The surface that this antibody Fv covers on muconolactone delta-isomerase is mostly helical and rich in charged side chains, with a few small nonpolar residues in the adjoining strand and loops.

Target sequence: MEFLVRVDVSHVFELPAAERDDVIRREQERGRDLLARGVIKHFWTLVGKRANVGVWVAADAEELHDVLSDLPIWPWADIEVTPLITHFLVTEAK

Starting binder: VH: QVQLQESGPGLVKPSQTLSLTCSFSGFSISTSAYGGGWIRQPSGKGLEWLAYILRNGKTNYNPSLKSRLTISKDTSKNQVSLKITSVTAADTAVYFCARMYHDGLKYWGQGTLVTVSS VL: DIQMTQSTSSLSASVGDRVTITCRASQRVSDFLAWYQQKPGKAVKLLIYYISSLASGVPSRFSGSGSGTDYTLTISSLQQEDFATYFCQQDLNFIATFGQGTKLEIK

Backbone model:
């Protein structure tokens, strides 16, 4: 399944600088891994915000939750998830 | 339930190509975020990672074996395959396939023994 | 090339003991460290991923920790079924390496 996932990380910036920088470094390393594995298919910065949005792939909502809850930023992130299905007009065109 | 089953020749002659197939059941590799991996274990020895194939088709190989390895997937058969060219006695091992997941190798097959005999 | 070293090849302990198995990386591997259990005649089992996250269905007596290049797997109260070989593994940048394994023998 595909999911539209929005992550707001603005609360990470409330941490002391050393802790913040460590969390951000680990999160960026995790993000590179997830992109390369294809768990994140598309990934965008929301302009002017400390937030991102992406298309994430998981077998179901439980698996996606396990991925999200294991993120280094999980204790500070506000996450919104919208499950997606392929629109029938896209399937019809093939 | 997720299950993985290795299939291989059992016996291969030196200098030939070893071909292995992993069949998946309980999920579809075409719809999953996850690809496959291959690991081997010579008798009485440790685990040696061979290759990953990612959801997007990207492949990664053990650098010491890279020139001899090819991993591929067949989504219509729900299978992942490994080829090892120019085999020697050092390639005698139990070969495992595993389901790759960002948190490690979550599911493993039981393994299939491959013997390279001169 | 990142090498994973399990300096102890075998370890003996009694049921009920606290057991610690160690693993050292030759360089930083971020959070991409996992622990596996192998028993004869059985499929390899994922125990711990991301250094300290417990895989589903794994008993809570198993835990992982570590930082920098030094990592540990701990069994808080050893059970009869914990006789097995334990491997650490890293896969930073999708190039995986395993430690040599530590065989846990029950006295």
């Amino acid at each position: 399944m595909e999911f539209l996932v929005r992550v707001d990380v603005s609360h990470v910036f409330e941490l002391p600088a050393a802790e913040r920088d460590d969390v951000i470094r680990r999160e960026q390393e995790r993000g590179r891994d997830l992109l390369a594995r294809g768990v994140i298919k598309h990934f965008w910065t929301l302009v002017g915000k400390r937030a991102n949005v992406g298309v994430w792939v998981a077998a179901d909502a439980e698996e996606l939750h396990d991925v999200l809850s294991d993120l280094p930023i999980w204790p500070w992130a506000d996450i919104e998830v919208t499950p997606l299905i392929t629109h029938f007009l896209v399937t019809e065109a093939k | 339930q997720v299950q993985l089953q290795e299939s291989g020749p059992g016996l291969v002659k030196p200098s030939q190509t070893l071909s292995l197939t992993c069949s998946f059941s309980g999920f579809s590799i075409s719809t999953s975020a996850y690809g496959g991996g291959w690991i081997r274990q010579p008798s009485g020895k440790g685990l040696e990672w061979l290759a990953y194939i990612l959801r997007n088709g990207k492949t990664n190989y053990n650098p010491s074996l890279k020139s001899r390895l090819t991993i591929s997937k067949d989504t219509s058969k729900n299978q992942v395959s490994l080829k090892i060219t120019s085999v020697t006695a050092a390639d005698t091992a139990v070969y495992f396939c595993a389901r790759m997941y960002h948190d490690g190798l979550k599911y493993w097959g039981q393994g299939t023994l491959v013997t390279v005999s001169s | 090339d990142i090498q994973m070293t399990q300096s102890t090849s075998s370890l003996s302990a009694s049921v009920g003991d606290r057991v610690t198995i160690t693993c050292r990386a030759s360089q930083r591997v971020s959070d991409f460290l996992a622990w596996y259990q192998q028993k004869p005649g059985k499929a390899v089992k994922l125990l711990i991923y991301y250094i300290s996250s417990l895989a589903s269905g794994v008993p809570s007596r198993f835990s992982g920790s570590g930082s920098g290049t030094d990592y540990t797997l701990t069994i808080s109260s050893l059970q009869q079924e914990d006789f097995a070989t334990y491997f650490c593994q890293q896969d930073l940048n999708f190039i995986a390496t395993f430690g040599q394994g530590t065989k846990l023998e029950i006295k």

All structures and binding outcomes here are computed estimates, and none has been measured. Binder residues are marked heavy or light and numbered sequentially along each chain, not by an antibody scheme. Each mutant is made from, and compared with, the template, meaning the best design so far.

Heavy A33, in CDR-H1, rests against target V39 and V57. If heavy A33E were built, would it beat the template at binding?

Result: Probably not; they are predicted to be even, and the template stays. The glutamate only grazes target R37, G38 and V57, while heavy Y101 gains a hydrogen bond to target E63, which may offset the lost packing.

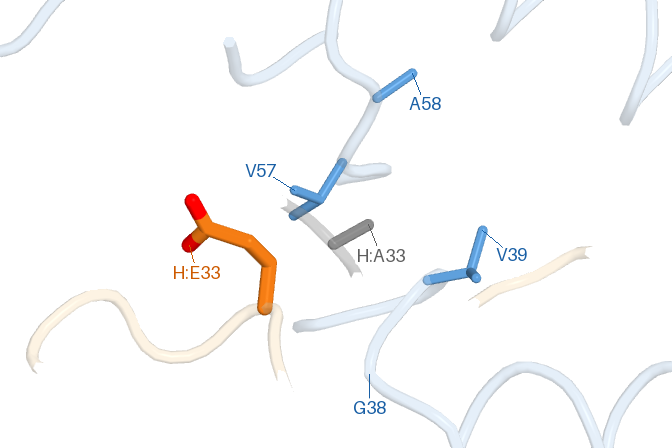
Heavy A33E near target G38, V39, V57 and A58, with the old side chain gray, the new one orange and target residues blue. Dashes in these pictures mark polar contacts in a single prediction; the text follows the consensus of the predictions, so the two can differ.

Light S53, in CDR-L2, just brushes target D70. How does light S53K bind compared with the template?

Result: It is predicted to bind far more tightly and becomes the template. The lysine lies against target D70 and forms a salt bridge, and heavy Y101 gains a hydrogen bond to target E63. A long, positive side chain probably suits an acid that serine can hardly reach.

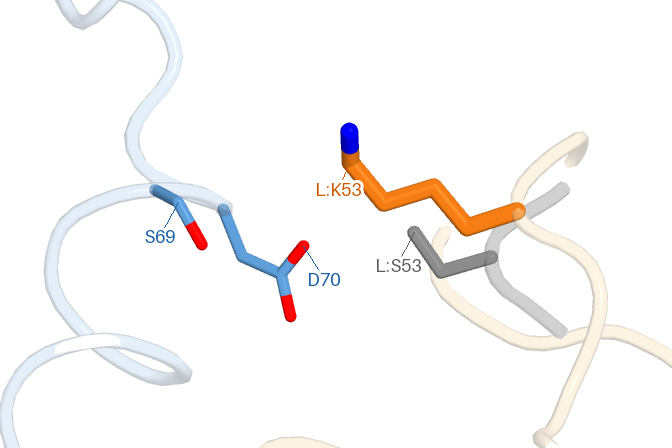
Light S53K beside target S69 and D70.

Heavy Y101, in CDR-H3, contacts target V39, E63 and V67, with hydrogen bonds to E63 and, through its backbone, to target R37. Is heavy Y101T expected to increase affinity?

Result: No; a decrease is expected. Threonine keeps only the backbone bond, and neighboring heavy H102 loses its hold on target D70, so the cost may be spread along the loop.

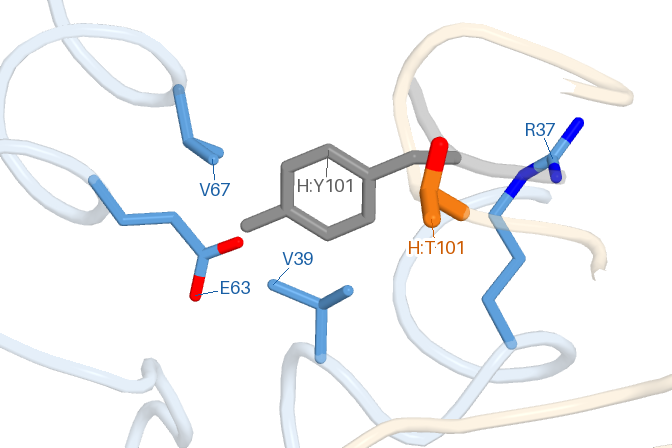
Heavy Y101T with target R37, V39, E63 and V67.

Light R28, in CDR-L1, forms a salt bridge with target E29 and leans on target R25 despite their like charges. Does light R28E leave the target more firmly bound?

Result: No, less firmly, by prediction. The glutamate finds no lasting contact, even with target R25. Losing the bridge and the packing likely outweighs any relief from repulsion.

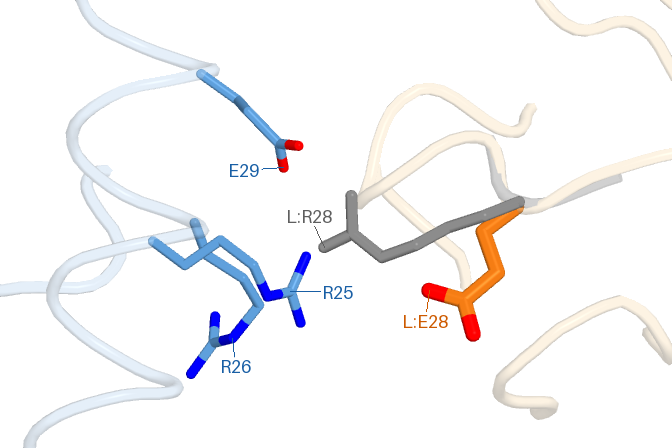
Light R28E with target R25, R26 and E29.

Light R28I replaces the same arginine, the partner of target R25 and E29, with a nonpolar residue. Which binds more strongly, mutant or template?

Result: The template is predicted to be stronger. Isoleucine also makes no stable contact, which suggests that both swaps suffer from the absence of arginine's reach and charge.

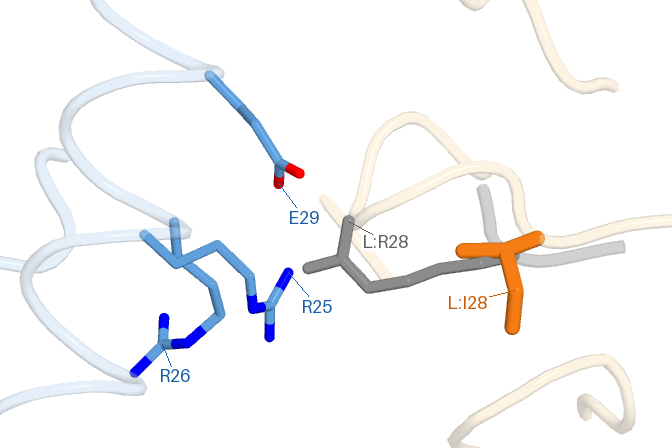
Light R28I with target R25, R26 and E29.

Heavy Y101H puts a smaller ring where tyrosine meets target V39, E63 and V67. Would it bind better or worse than the template?

Result: Worse, as modelled. Histidine retains just the backbone bond to target R37, and heavy H102 trades target D70 for E63. An aromatic ring alone seems insufficient to preserve the loop's contacts.

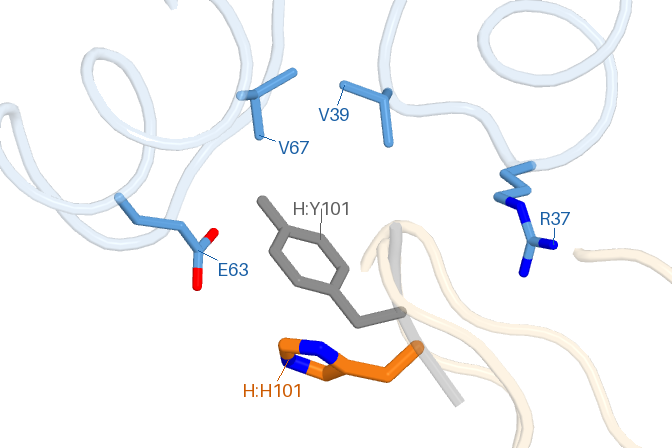
Heavy Y101H with target R37, V39, E63 and V67.

Light D31, in CDR-L1, forms salt bridges with target R26 and R30. Assuming light D31I were made, would it outdo the template?

Result: Probably not; it is predicted to fall far short. The mutant cannot be placed reliably on the target, so its contacts are unknown. Removing the counter-charge to both arginines plausibly removes an anchor.

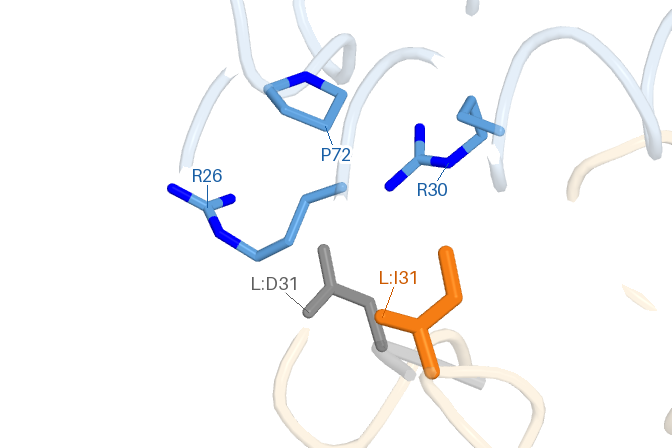
Light D31I with target R26, R30 and P72.

Light F94, in CDR-L3, lies across target D33, A36 and R37. How does binding by light F94L compare with the template's?

Result: It is computed to be tighter, and the swap joins light S53K in the template. Leucine keeps target A36 and R37 but leaves D33. Elsewhere, heavy R55 settles against target V57 and heavy H102 loses its packing with target D70. A smaller nonpolar group may fit this helix without crowding its aspartate.

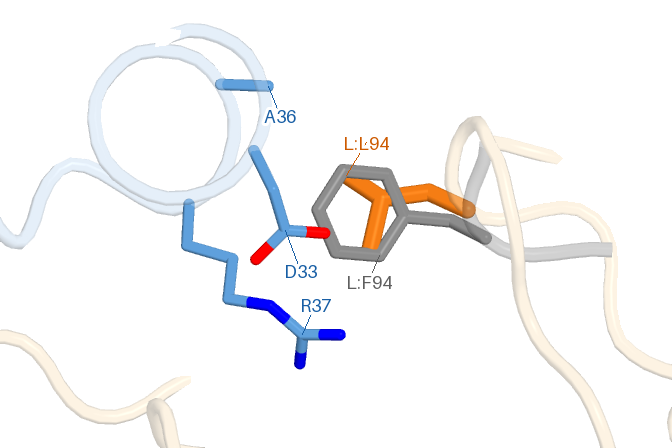
Light F94L beside target D33, A36 and R37.

Heavy Y101 still contacts target R37, V39, E63 and V67, and now also hydrogen-bonds to the backbone of target V57. Should heavy Y101K raise affinity?

Result: No; little change is expected, and the template keeps tyrosine. Lysine holds only the backbone bond to target R37, as threonine and histidine do, so its own contacts do not explain why it is tolerated. The template has also changed since those mutants.

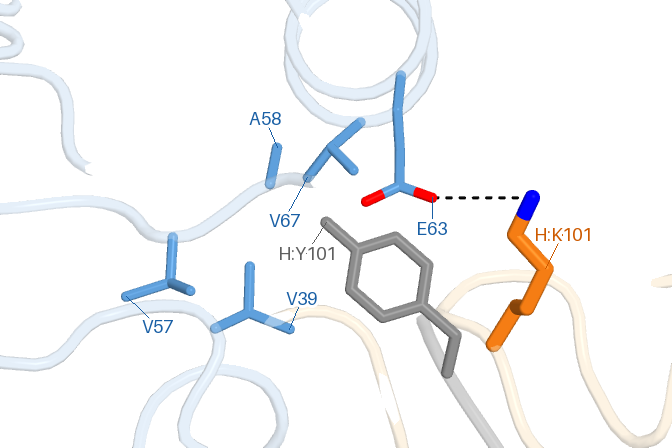
Heavy Y101K with target V39, V57, A58, E63 and V67.

Light F32, in CDR-L1, nestles among target E29, R30 and D33. Does adding a hydroxyl, through light F32Y, hold the target more firmly?

Result: No, far less firmly in the prediction. Tyrosine touches target D33 and hydrogen-bonds to the backbone of E29, but loses the packing against E29 and R30. Heavy Y101 also parts from target R37 and V39. The site may be too snug for the hydroxyl, forcing the binder to shift.

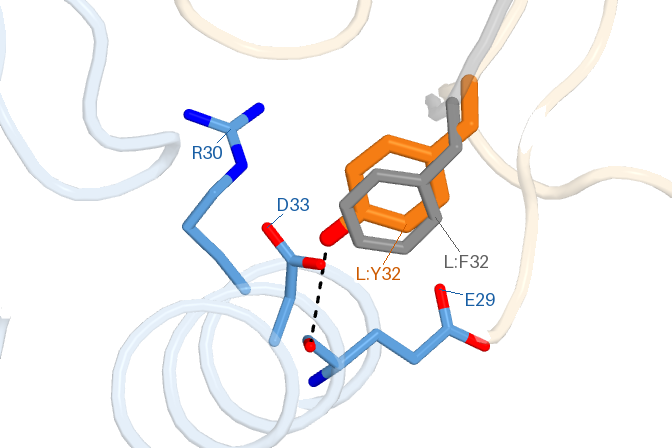
Light F32Y among target E29, R30 and D33.

Light D91, in CDR-L3, makes a salt bridge with target R37. Rank light D91S against the template: which binds more strongly?

Result: Neither; they look equivalent in the model, and the template stands. Serine has no persistent contact, but heavy T31, S32 and A33 pick up target A59, E63 and A58, respectively. Those gains may balance the bridge and other lost contacts.

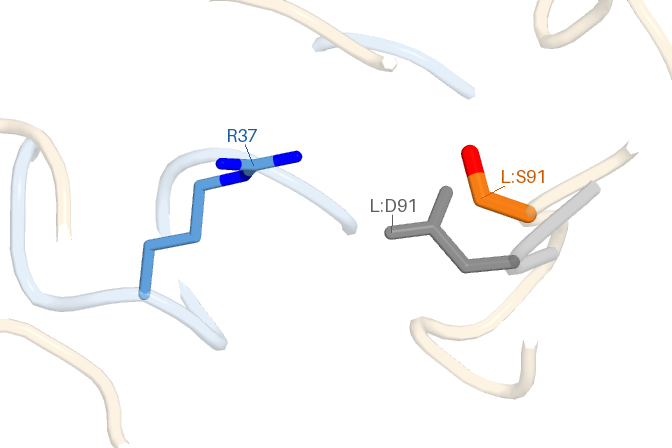
Light D91S near target R37.

Light F32H places a smaller, polar ring where phenylalanine meets target E29, R30 and D33. Would binding be better or worse?

Result: It is predicted to be worse. Histidine sits against target D33 and R37 instead, and light S30 loses its hydrogen bond to target E29. The phenyl ring probably helps seat the surrounding loop.

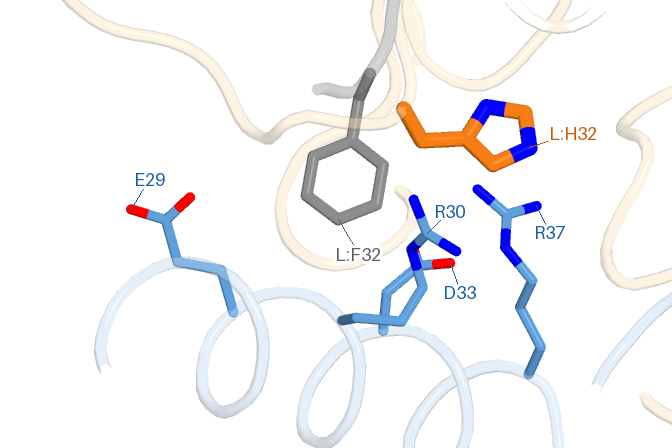
Light F32H with target E29, R30, D33 and R37.

Light S30 touches target E29 and hydrogen-bonds to it. Were light S30Y built, would it beat the template?

Result: Probably not; it is expected to fall short. Tyrosine lies against target R25 and E29 without the hydrogen bond. Light R28 loses its salt bridge and light F32 its contact with target R30, suggesting that bulk here displaces the neighbors.

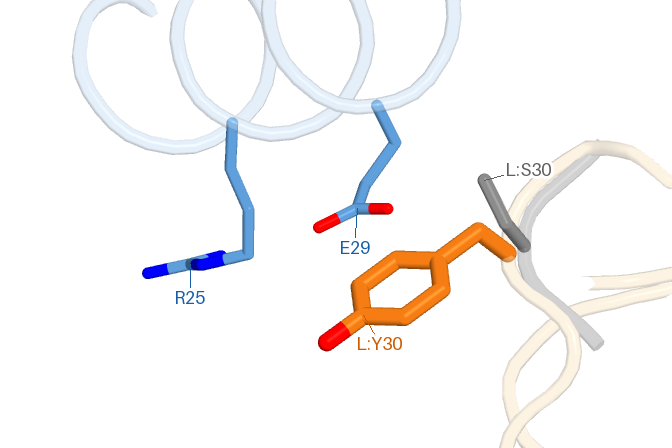
Light S30Y beside target R25 and E29.

Light Y50, in CDR-L2, spans target R30 and D70. How does light Y50E bind relative to the template?

Result: More weakly, by computation. Glutamate forms a salt bridge with target R30 but sits near the negative D70, and heavy Y101 loses target R37 and V39. A neutral ring probably suits a spot between opposite charges better than an acid does.

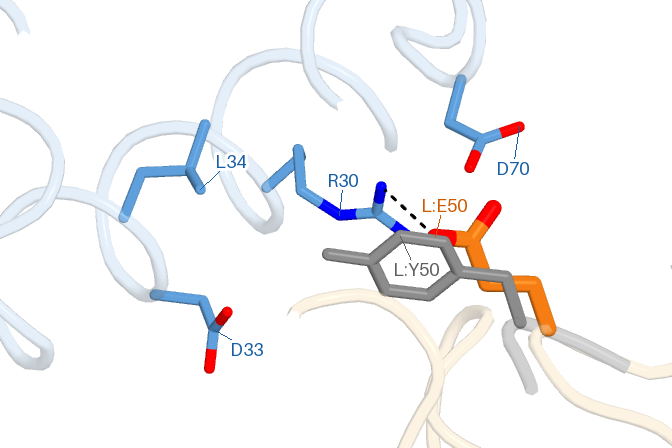
Light Y50E with target R30, D33, L34 and D70.

Light F32E brings an acid to the ring's place among target E29, R30 and D33. Is an increase in affinity expected?

Result: No; a decrease is expected. Glutamate pairs with target R37 but lies close to target D33, and heavy Y101 loses several contacts. Repulsion and lost packing likely cost more than the new salt bridge returns.

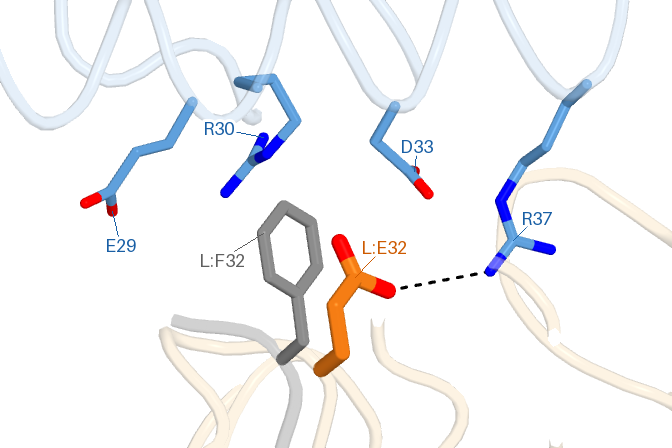
Light F32E with target E29, R30, D33 and R37.

Heavy S32 only skims target V57, while light F32 fits against target E29, R30 and D33. Does heavy S32W + light F32Y leave the target more firmly bound?

Result: No, far less firmly, as predicted. Tryptophan finds no consistent partner, and tyrosine again keeps only target D33 and a bond to the backbone of E29. Since light F32Y alone fares similarly, it is the likely cause.

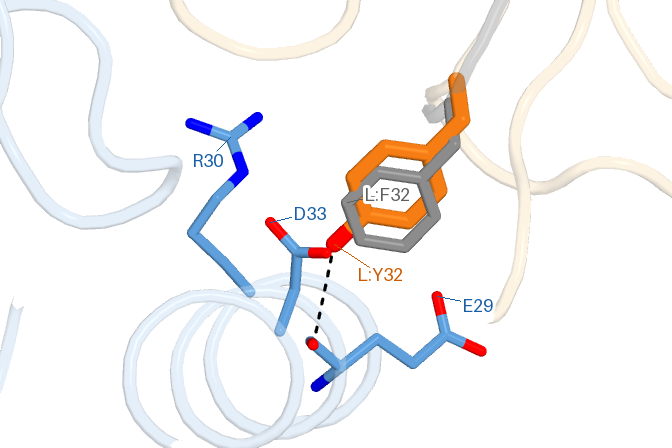
Light F32Y in the double mutant, with target E29, R30 and D33.

Heavy R55, in CDR-H2, rests on target G38 and V57 near the like-charged target K41. Heavy H102 touches target V67 and hydrogen-bonds to target D70. Which binds more strongly, heavy R55E + heavy H102N or the template?

Result: The mutant appears stronger in the model and becomes the template. The glutamate only brushes target R37 and G38, and the asparagine takes over the backbone bond to R37 from heavy Y101. That tyrosine gains packing against target V57 and A58, while light L94 loses target A36. Relief of repulsion or a better-seated CDR-H3 could be responsible, but neither swap is tested alone.

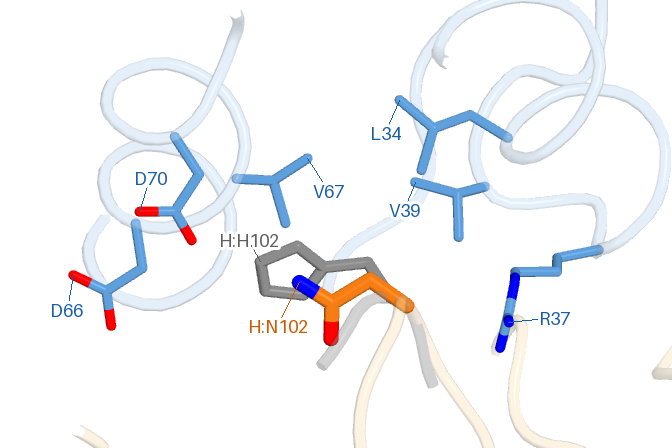
Heavy H102N with target L34, R37, V39, D66, V67 and D70.

In this template, light F32 still sits against target E29, R30 and D33. Would light F32Y now bind better or worse?

Result: Far worse, according to the prediction. Tyrosine keeps only target D33, while light R28 and S30 lose their packing with target R25 and E29. The penalty persists despite the heavy-chain swaps, pointing to a local misfit.

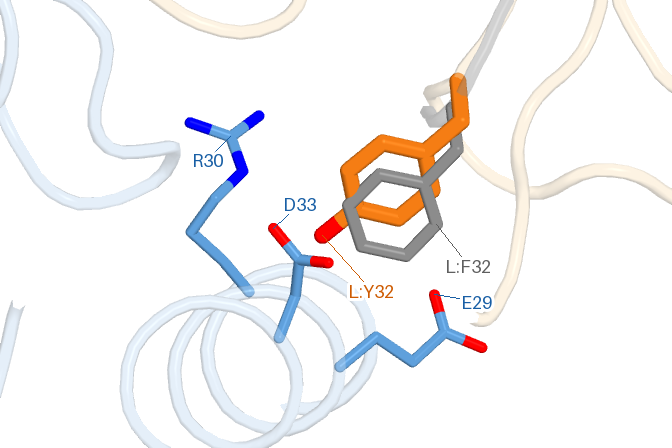
Light F32Y with target E29, R30 and D33.

The best design overall carries light S53K + light F94L + heavy R55E + heavy H102N, and is predicted to bind far better than the start, with a confidently modelled interface.

Final binder: VH: QVQLQESGPGLVKPSQTLSLTCSFSGFSISTSAYGGGWIRQPSGKGLEWLAYILENGKTNYNPSLKSRLTISKDTSKNQVSLKITSVTAADTAVYFCARMYNDGLKYWGQGTLVTVSS VL: DIQMTQSTSSLSASVGDRVTITCRASQRVSDFLAWYQQKPGKAVKLLIYYISKLASGVPSRFSGSGSGTDYTLTISSLQQEDFATYFCQQDLNLIATFGQGTKLEIK

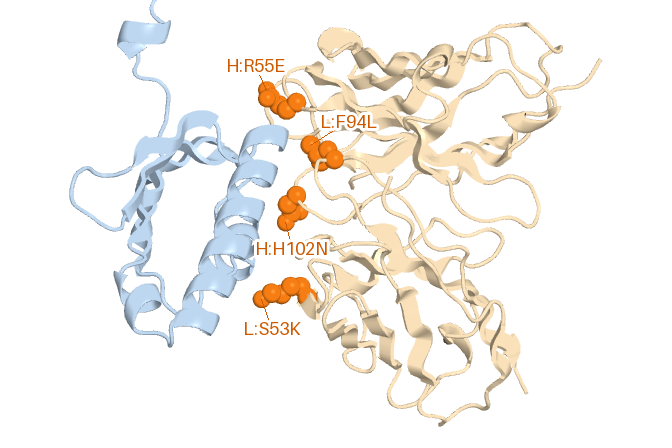
The whole final complex, with the target pale blue, the binder pale orange and side chains that differ from the start as orange spheres.

Against this target, the predictions favor a CDR-L1 matched to the charged helix: arginine at light 28 and a small hydrogen-bonding residue at light 30 for target E29, aspartate at light 31 for target R26 and R30, and phenylalanine at light 32. Around target D70 they favor tyrosine at light 50 and lysine at light 53, and beside target R37 they prefer leucine to phenylalanine at light 94. The salt bridge from light D91 appears dispensable.

On the heavy chain, tyrosine at 101 covers the target's nonpolar patch of V39, V57, A58 and V67, although lysine comes out even in one setting. Glutamate at heavy 55 and asparagine at heavy 102 are favored as a pair. The predictions argue most strongly against tyrosine at light 32 and a nonpolar replacement for light D31. They also disfavor bulk at light 30, threonine or histidine at heavy 101, and acids at light 32 or 50, where reaching a target arginine means sitting beside a target aspartate.